# Review of a minibinder against a bacterial N-acetyltransferase

Target N-acetyltransferase: MKGLLEDDVLRLRALEPEDLDLLYKWENDTELWEAGSGIAPFSRKILWDYIENYSPDIYAAKQLRLMIVLKSTDEAVGTLDLYDFDPDNRRAGIGILIDRAHSGKGYGSRALNLAVVYARRFIEMHQLWAVVAIDNGASLSVFRKSGFKICGRLRSWLRRCSTYVDAYVLQHLAD

Starting minibinder: SVEDFEVARIGVKEKDAKRILRYYEDNGIKAENVALFQSAEKGKVSVLANRKRYLFDLETETLVEVPR

Co-folded model of the target and the binder:
Amino acid sequence: MKGLLEDDVLRLRALEPEDLDLLYKWENDTELWEAGSGIAPFSRKILWDYIENYSPDIYAAKQLRLMIVLKSTDEAVGTLDLYDFDPDNRRAGIGILIDRAHSGKGYGSRALNLAVVYARRFIEMHQLWAVVAIDNGASLSVFRKSGFKICGRLRSWLRRCSTYVDAYVLQHLAD
Amino acid sequence: SVEDFEVARIGVKEKDAKRILRYYEDNGIKAENVALFQSAEKGKVSVLANRKRYLFDLETETLVEVPR
């Protein structure tokens, strides 16, 4: 059998209990929050409860979070999330986070491509959409390299200390 | 053959995935793309194939369609 949640460099996998420390680190990193996560730090207890109740069945959970893992070292380098799952309209939102220690190596685009294949072929999505701060050039590059196209701009979408920034809305439409 | 399947497995061991694909092959059930997920129900695997959703019981080796 040929696995379609991996390429020659990366594998996408379910969350596991040992992911707690990395998720804690990432959820409490303010620079990474600007990619669309919550605005308040999460406790380890909250994250543990999330992992304990985790289900990779998007139809049951209405959400799917996967870890992005290097095949060579088994090290988790990031995470991605399919959220706001709407099977009636065949659409879902997608967010992706790559640990800064692993940035600039093409892992974001590889992982996003794998998620697009999964979304189209296995859960039959017509589209994925993303919301990205206009000043996040790295994230915009990752999405655009994976075939996402800007379709709109939300004004004053994200609060940054004493100011606001716009966000682009991007779509990946099925052929 | 089991090798002809394209599979997404999420929280499912390779040996269990092969058991389910063999069930498909042995019963003449055609599917090229099969997604397998760990289930909240002990001893069971969620299956998405042929635009339908199923629950496979690893102990009894039975496949039951469930709502999407």

All structures described here were computed models, and all binding outcomes were predictions rather than measurements.

1. Glu6Asn/Ile10Lys/Phe37His reduced predicted binding relative to the starting sequence, which remained the working design. Before the swaps, binder Glu6 formed salt bridges with target Lys2 and Arg121, and binder Phe37 lay against target Pro56 and Asp57. Ile10, on the binder's first strand, sat among target Leu5, Ala14, Pro56, Leu66 and Tyr118. The variant could not be placed reliably on the target. A charged lysine in that largely hydrophobic patch was a plausible cause, but any of the swaps could have contributed.

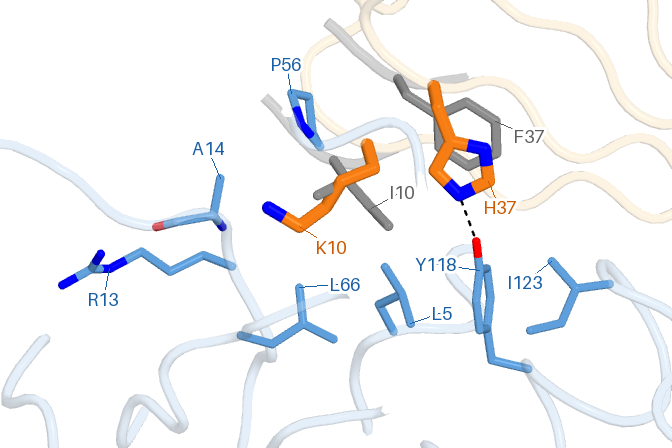
Ile10Lys and Phe37His near target Leu5, Pro56 and Tyr118, with old side chains in gray, new ones in orange and target residues in blue. Throughout, dashed lines are the polar contacts of just the one model drawn; a bond that most other predictions lack is treated as absent in the text.

2. Phe5Tyr/Ile10Lys/Gly11Gln was disfavored by the calculation and was dropped. In the working design, binder Phe5 made a backbone hydrogen bond with target Lys2, while binder Gly11 only grazed target Ala14. No dependable model of the new complex emerged. The recurrence of Ile10Lys added to the suspicion that lysine suited the hydrophobic patch poorly, although neither variant isolated it.

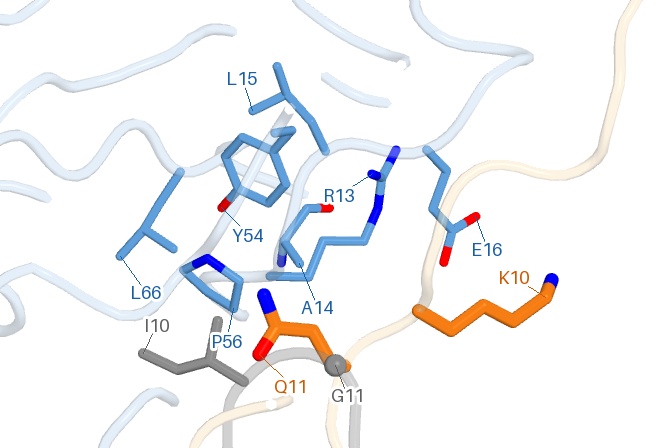
Ile10Lys and Gly11Gln, overlaid on the working design's pose, near target Ala14, Pro56 and Leu66.

3. With Val7Asp, computed binding went down, so valine stayed. This first-strand residue had rested its side chain against target Met1 and hydrogen-bonded through its backbone to target Lys2 and Leu4. The variant's position on the target was uncertain. Aspartate is charged and forms strands poorly, so it may have disturbed both the nonpolar contact and the backbone pairing.

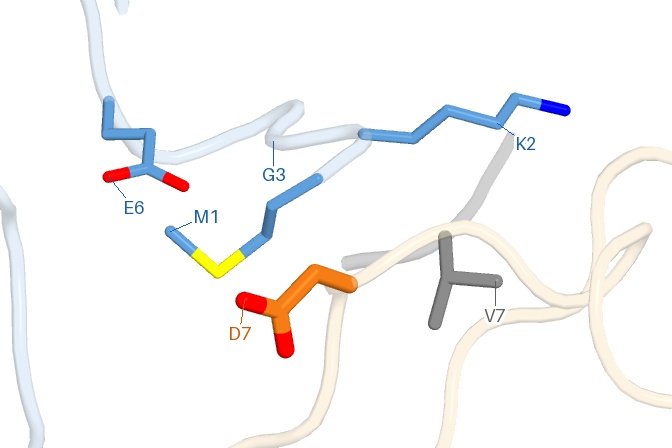
Val7Asp beside target Met1, Lys2 and Gly3.

4. Glu6Asp/Ile10Trp/Ala35Val left predicted binding about unchanged and was not adopted. Binder Trp10 kept the isoleucine's partners, reached target Arg13 and hydrogen-bonded to target Tyr118. Binder Val35, like the alanine, touched target Phe122. However, binder Asp6 retained the salt bridge to target Arg121 but not to Lys2, and binder Val7 lost its backbone bond to target Leu4. Gains and losses may have cancelled, but the patch around binder position 10 appeared able to hold a large aromatic ring.

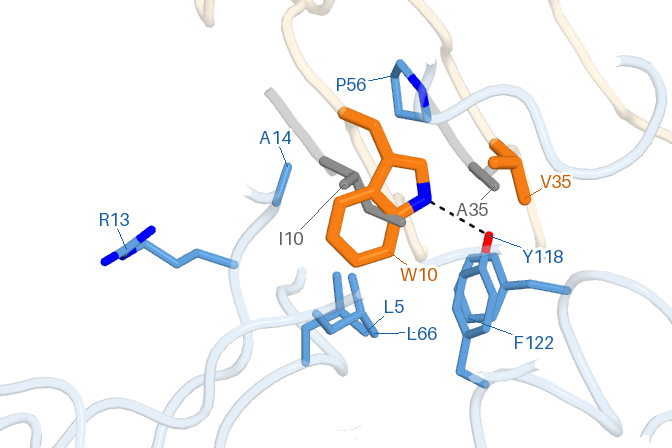
Ile10Trp and Ala35Val with target Arg13, Pro56, Tyr118 and Phe122.

5. Arg51Glu had a neutral predicted effect, and the working design kept arginine. In this binder loop, a salt bridge with target Glu124 gave way to a glutamate lying against the same residue. Neighboring negative charges would normally be unfavorable, so the contacts did not explain the result. The original bridge may have contributed little.

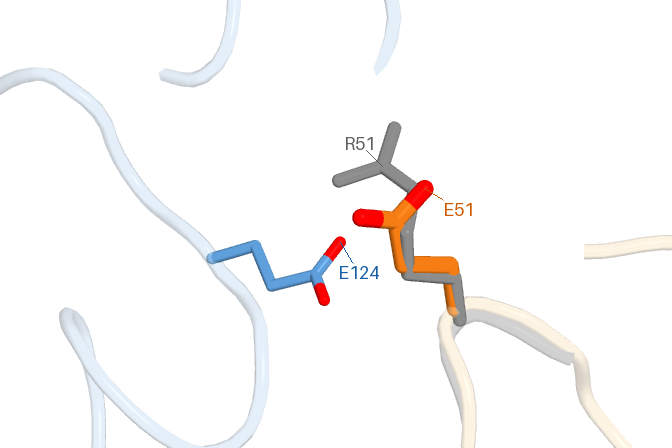
Arg51Glu next to target Glu124.

6. Phe5Tyr/Gln38His/Arg68Lys was predicted to boost binding and became the working design. All three swaps lay in binder loops. Tyr5 preserved the backbone bond to target Lys2, and His38 stayed against target Pro56. Lys68 gave up the arginine's hydrogen bond to target Tyr59 but still leaned on that residue, and it gained a salt bridge with target Glu124. Elsewhere, binder Glu3 acquired a hydrogen bond to the backbone of target Met1. The new charge pair may have helped, though no single swap could be credited.

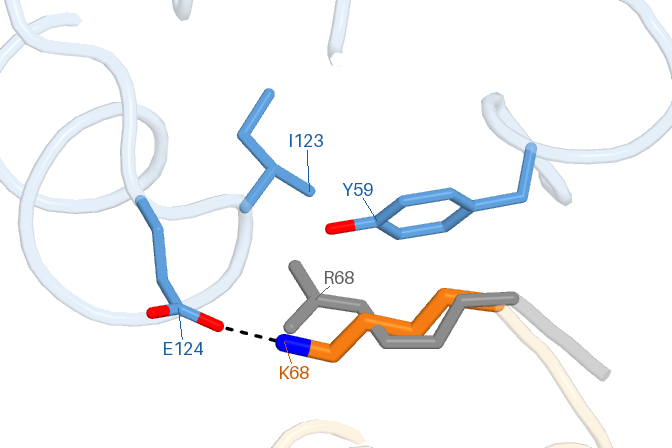
Arg68Lys with target Tyr59, Ile123 and Glu124.

7. The predicted effect of Glu6Asp alone was negative, and glutamate was retained. The shorter side chain still met target Leu4 and paired with target Arg121, but it lost both its packing and its salt bridge with target Lys2. Glutamate's extra reach therefore seemed useful. The companion swaps in variant 4 may have masked a similar cost.

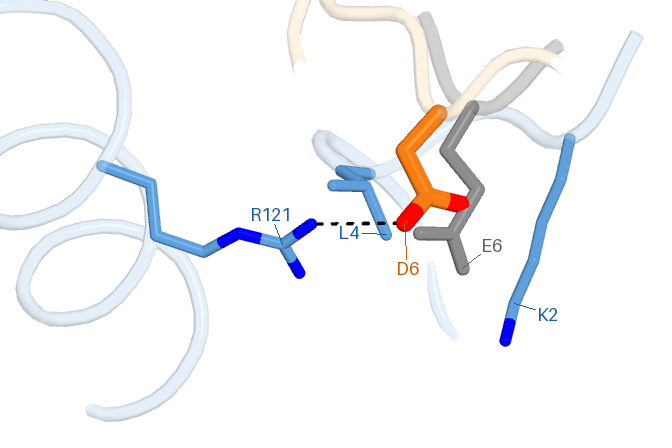
Glu6Asp among target Lys2, Leu4 and Arg121.

8. Ala35Tyr/Phe37His/Lys68Arg was predicted to diminish binding and was set aside. On the binder's second strand, Ala35 had faced target Phe122, and Phe37 had covered target Pro56 and Asp57. The new complex was too uncertain for its contacts to be read. Tyrosine may have crowded a site that had accepted alanine and valine, histidine offered a more polar ring, and restoring arginine may have cost the salt bridge from binder position 68 to target Glu124.

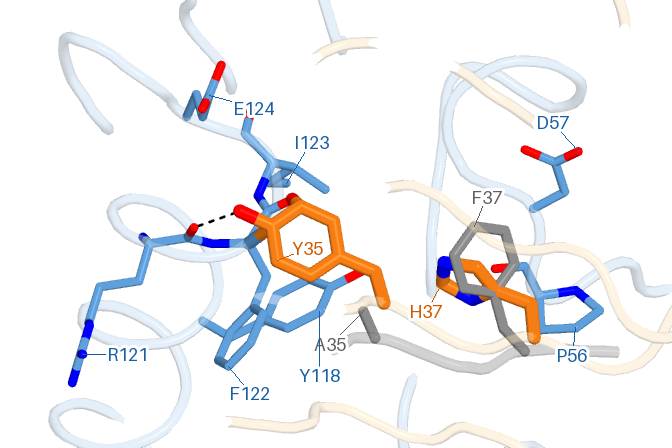
Ala35Tyr and Phe37His near target Pro56, Asp57 and Phe122.

9. Computed binding went down with Phe37His/Arg51Gly/Lys68Arg, leaving the working design as it was. Binder Arg51 and Lys68 had both paired with target Glu124, and the variant had no trustworthy placement. Phe37His was common to variants 1, 8 and 9, all disfavored, which suggested that target Pro56 preferred a nonpolar ring. Other swaps accompanied it each time, so this remained an inference.

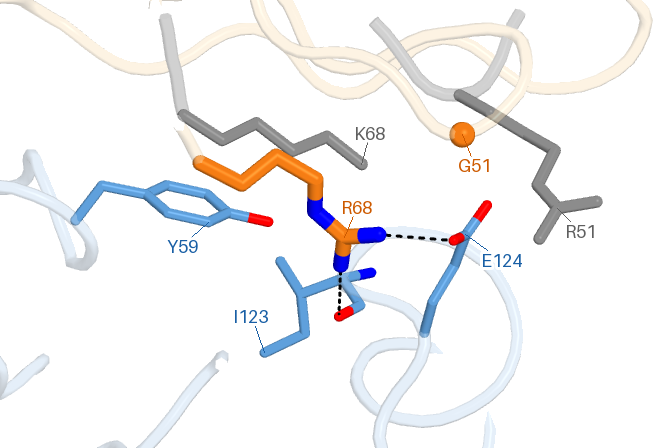
Arg51Gly and Lys68Arg near target Tyr59 and Glu124.

10. Arg53Lys greatly improved predicted binding and was carried forward. On the binder's fourth strand, arginine had formed a salt bridge with target Asp57 and touched target Tyr59. Lysine kept only the bridge, and binder Leu48 also lost contact with target Phe122. The slimmer lysine may have fitted more comfortably beside the aspartate, but the contacts did not account for so large a gain.

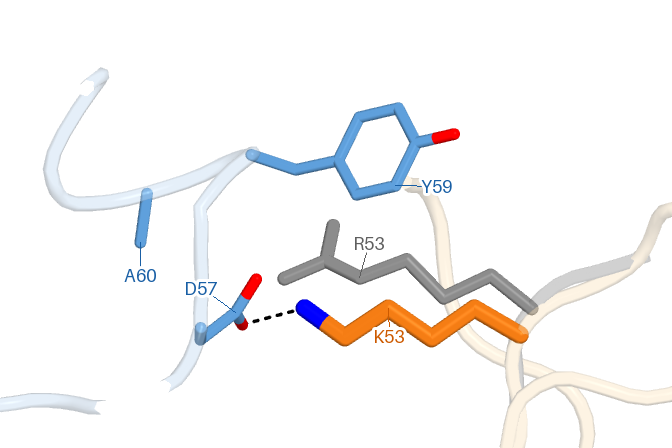
Arg53Lys with target Asp57, Tyr59 and Ala60.

11. The calculation favored Arg9Tyr, which joined the working design. Arginine at this first-strand position had only brushed target Met1 and Leu5, whereas tyrosine settled against Met1. An aromatic ring is a good partner for methionine's sulfur-containing side chain. That packing probably outweighed the loss of binder Glu3's hydrogen bonds to target Met1 and of binder Glu6's packing against target Lys2.

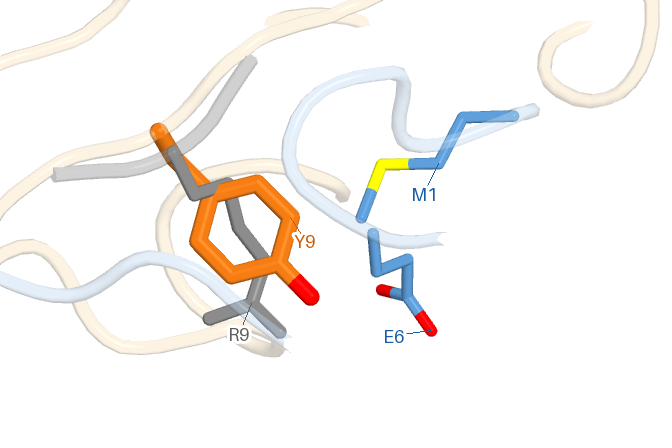
Arg9Tyr beside the target's Met1 and Glu6.

12. Lys53His had a strongly negative predicted effect, so lysine stayed. The salt bridge with target Asp57 disappeared, and histidine found no consistent partner on the target. Being shorter and mostly uncharged at neutral pH, it probably could not supply the positive charge that both arginine and lysine had brought to the aspartate.

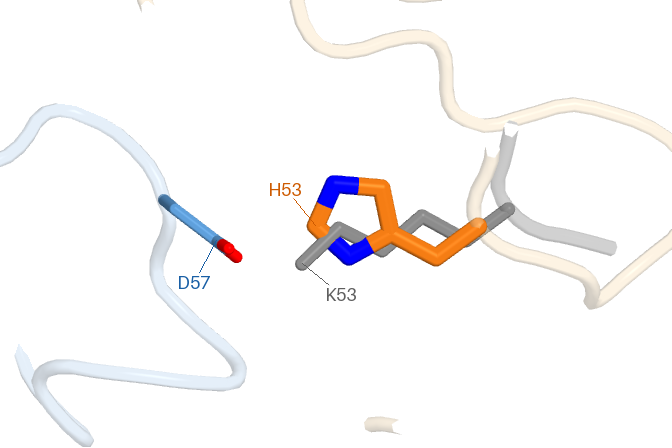
Lys53His near target Asp57.

13. Predicted binding was sharply reduced by Val7Gln, which was discarded. Glutamine made only glancing contact with the target, without valine's packing against target Met1 or its backbone bonds to target Lys2 and Leu4. Binder Val2 and Tyr5 also lost their backbone bonds to the target, and binder Ala17 parted from target Met1. Together with Val7Asp, this suggested that a nonpolar, strand-favoring residue here helped hold the target's whole N-terminal segment in place.

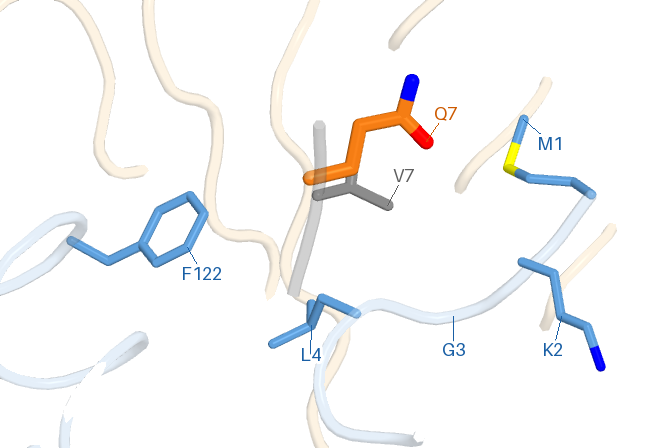
Val7Gln with target Met1, Lys2, Leu4 and Phe122.

14. Lys18Arg made no appreciable difference to computed binding and was not kept. From the binder's helix, either side chain lay against target Met1. Both have a long aliphatic stem, which was probably all this contact required.

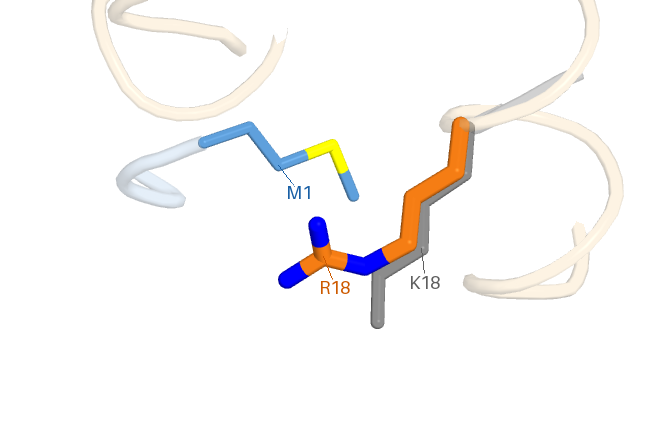
Lys18Arg next to target Met1.

15. Lys68Trp was strongly disfavored by the calculation, and lysine was retained. At the binder's C-terminus, lysine had rested on target Tyr59 while pairing with target Glu124. Tryptophan removed the charge and added bulk. Either change could have mattered, and the modeled complex was too uncertain to distinguish them.

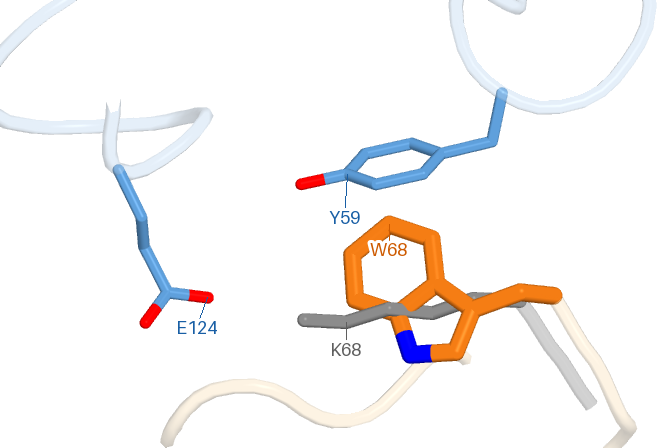
Lys68Trp, overlaid on the working design's pose, near target Tyr59 and Glu124.

16. With Asn33Glu, predicted binding was essentially unchanged, and asparagine stayed. This second-strand position remained against target Arg121 and Phe122, while its hydrogen bond to Arg121 became a salt bridge. Binder Glu6 also regained a salt bridge with target Lys2. The added charge pairs brought no clear benefit, perhaps because they only repaid the cost of shedding water.

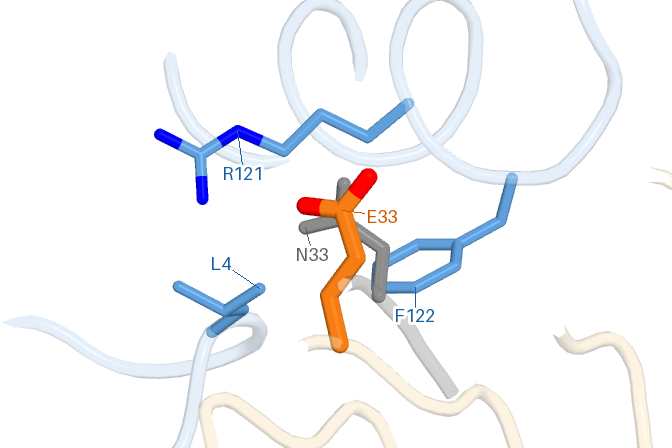
Asn33Glu with target Leu4, Arg121 and Phe122.

The best design overall was variant 11, which carried Phe5Tyr/Arg9Tyr/Gln38His/Arg53Lys/Arg68Lys. Its predicted binding was greatly improved over the start, and its interface was modeled with confidence.

Final sequence: SVEDYEVAYIGVKEKDAKRILRYYEDNGIKAENVALFHSAEKGKVSVLANRKKYLFDLETETLVEVPK

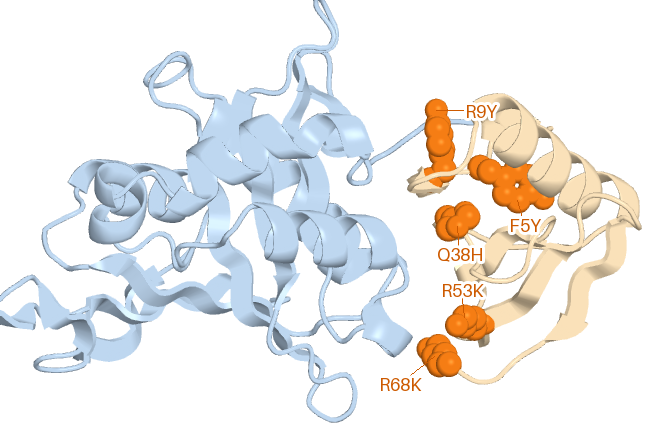
The whole final complex, with the target in pale blue, the binder in pale orange and side chains that differ from the start as orange spheres.

The predictions favored a binder that paired its backbone with the target's N-terminus through Val2, Tyr5 and Val7. Target Met1 was best served by binder Val7 and an aromatic Tyr9, backed by the binder's helix. Along the first strand, the longer acid Glu6 was preferred beside target Leu4 and Arg121, while binder Ala8 and Ile10 covered the hydrophobic surface around target Leu5 and Tyr118. Combined swaps suggested, less firmly, keeping binder position 10 hydrophobic, position 35 small against target Phe122, and Phe37 against target Pro56.

The clearest predicted charge preference was for lysine at binder position 53, opposite target Asp57. Lysine also appeared to suit position 68, between target Tyr59 and Glu124, whereas binder positions 18, 33 and 51 tolerated the single swaps tried. The calculations argued against aspartate at binder position 6, polar replacements for Val7, histidine at 53 and tryptophan at 68, and more tentatively against lysine at 10, tyrosine at 35 and histidine at 37.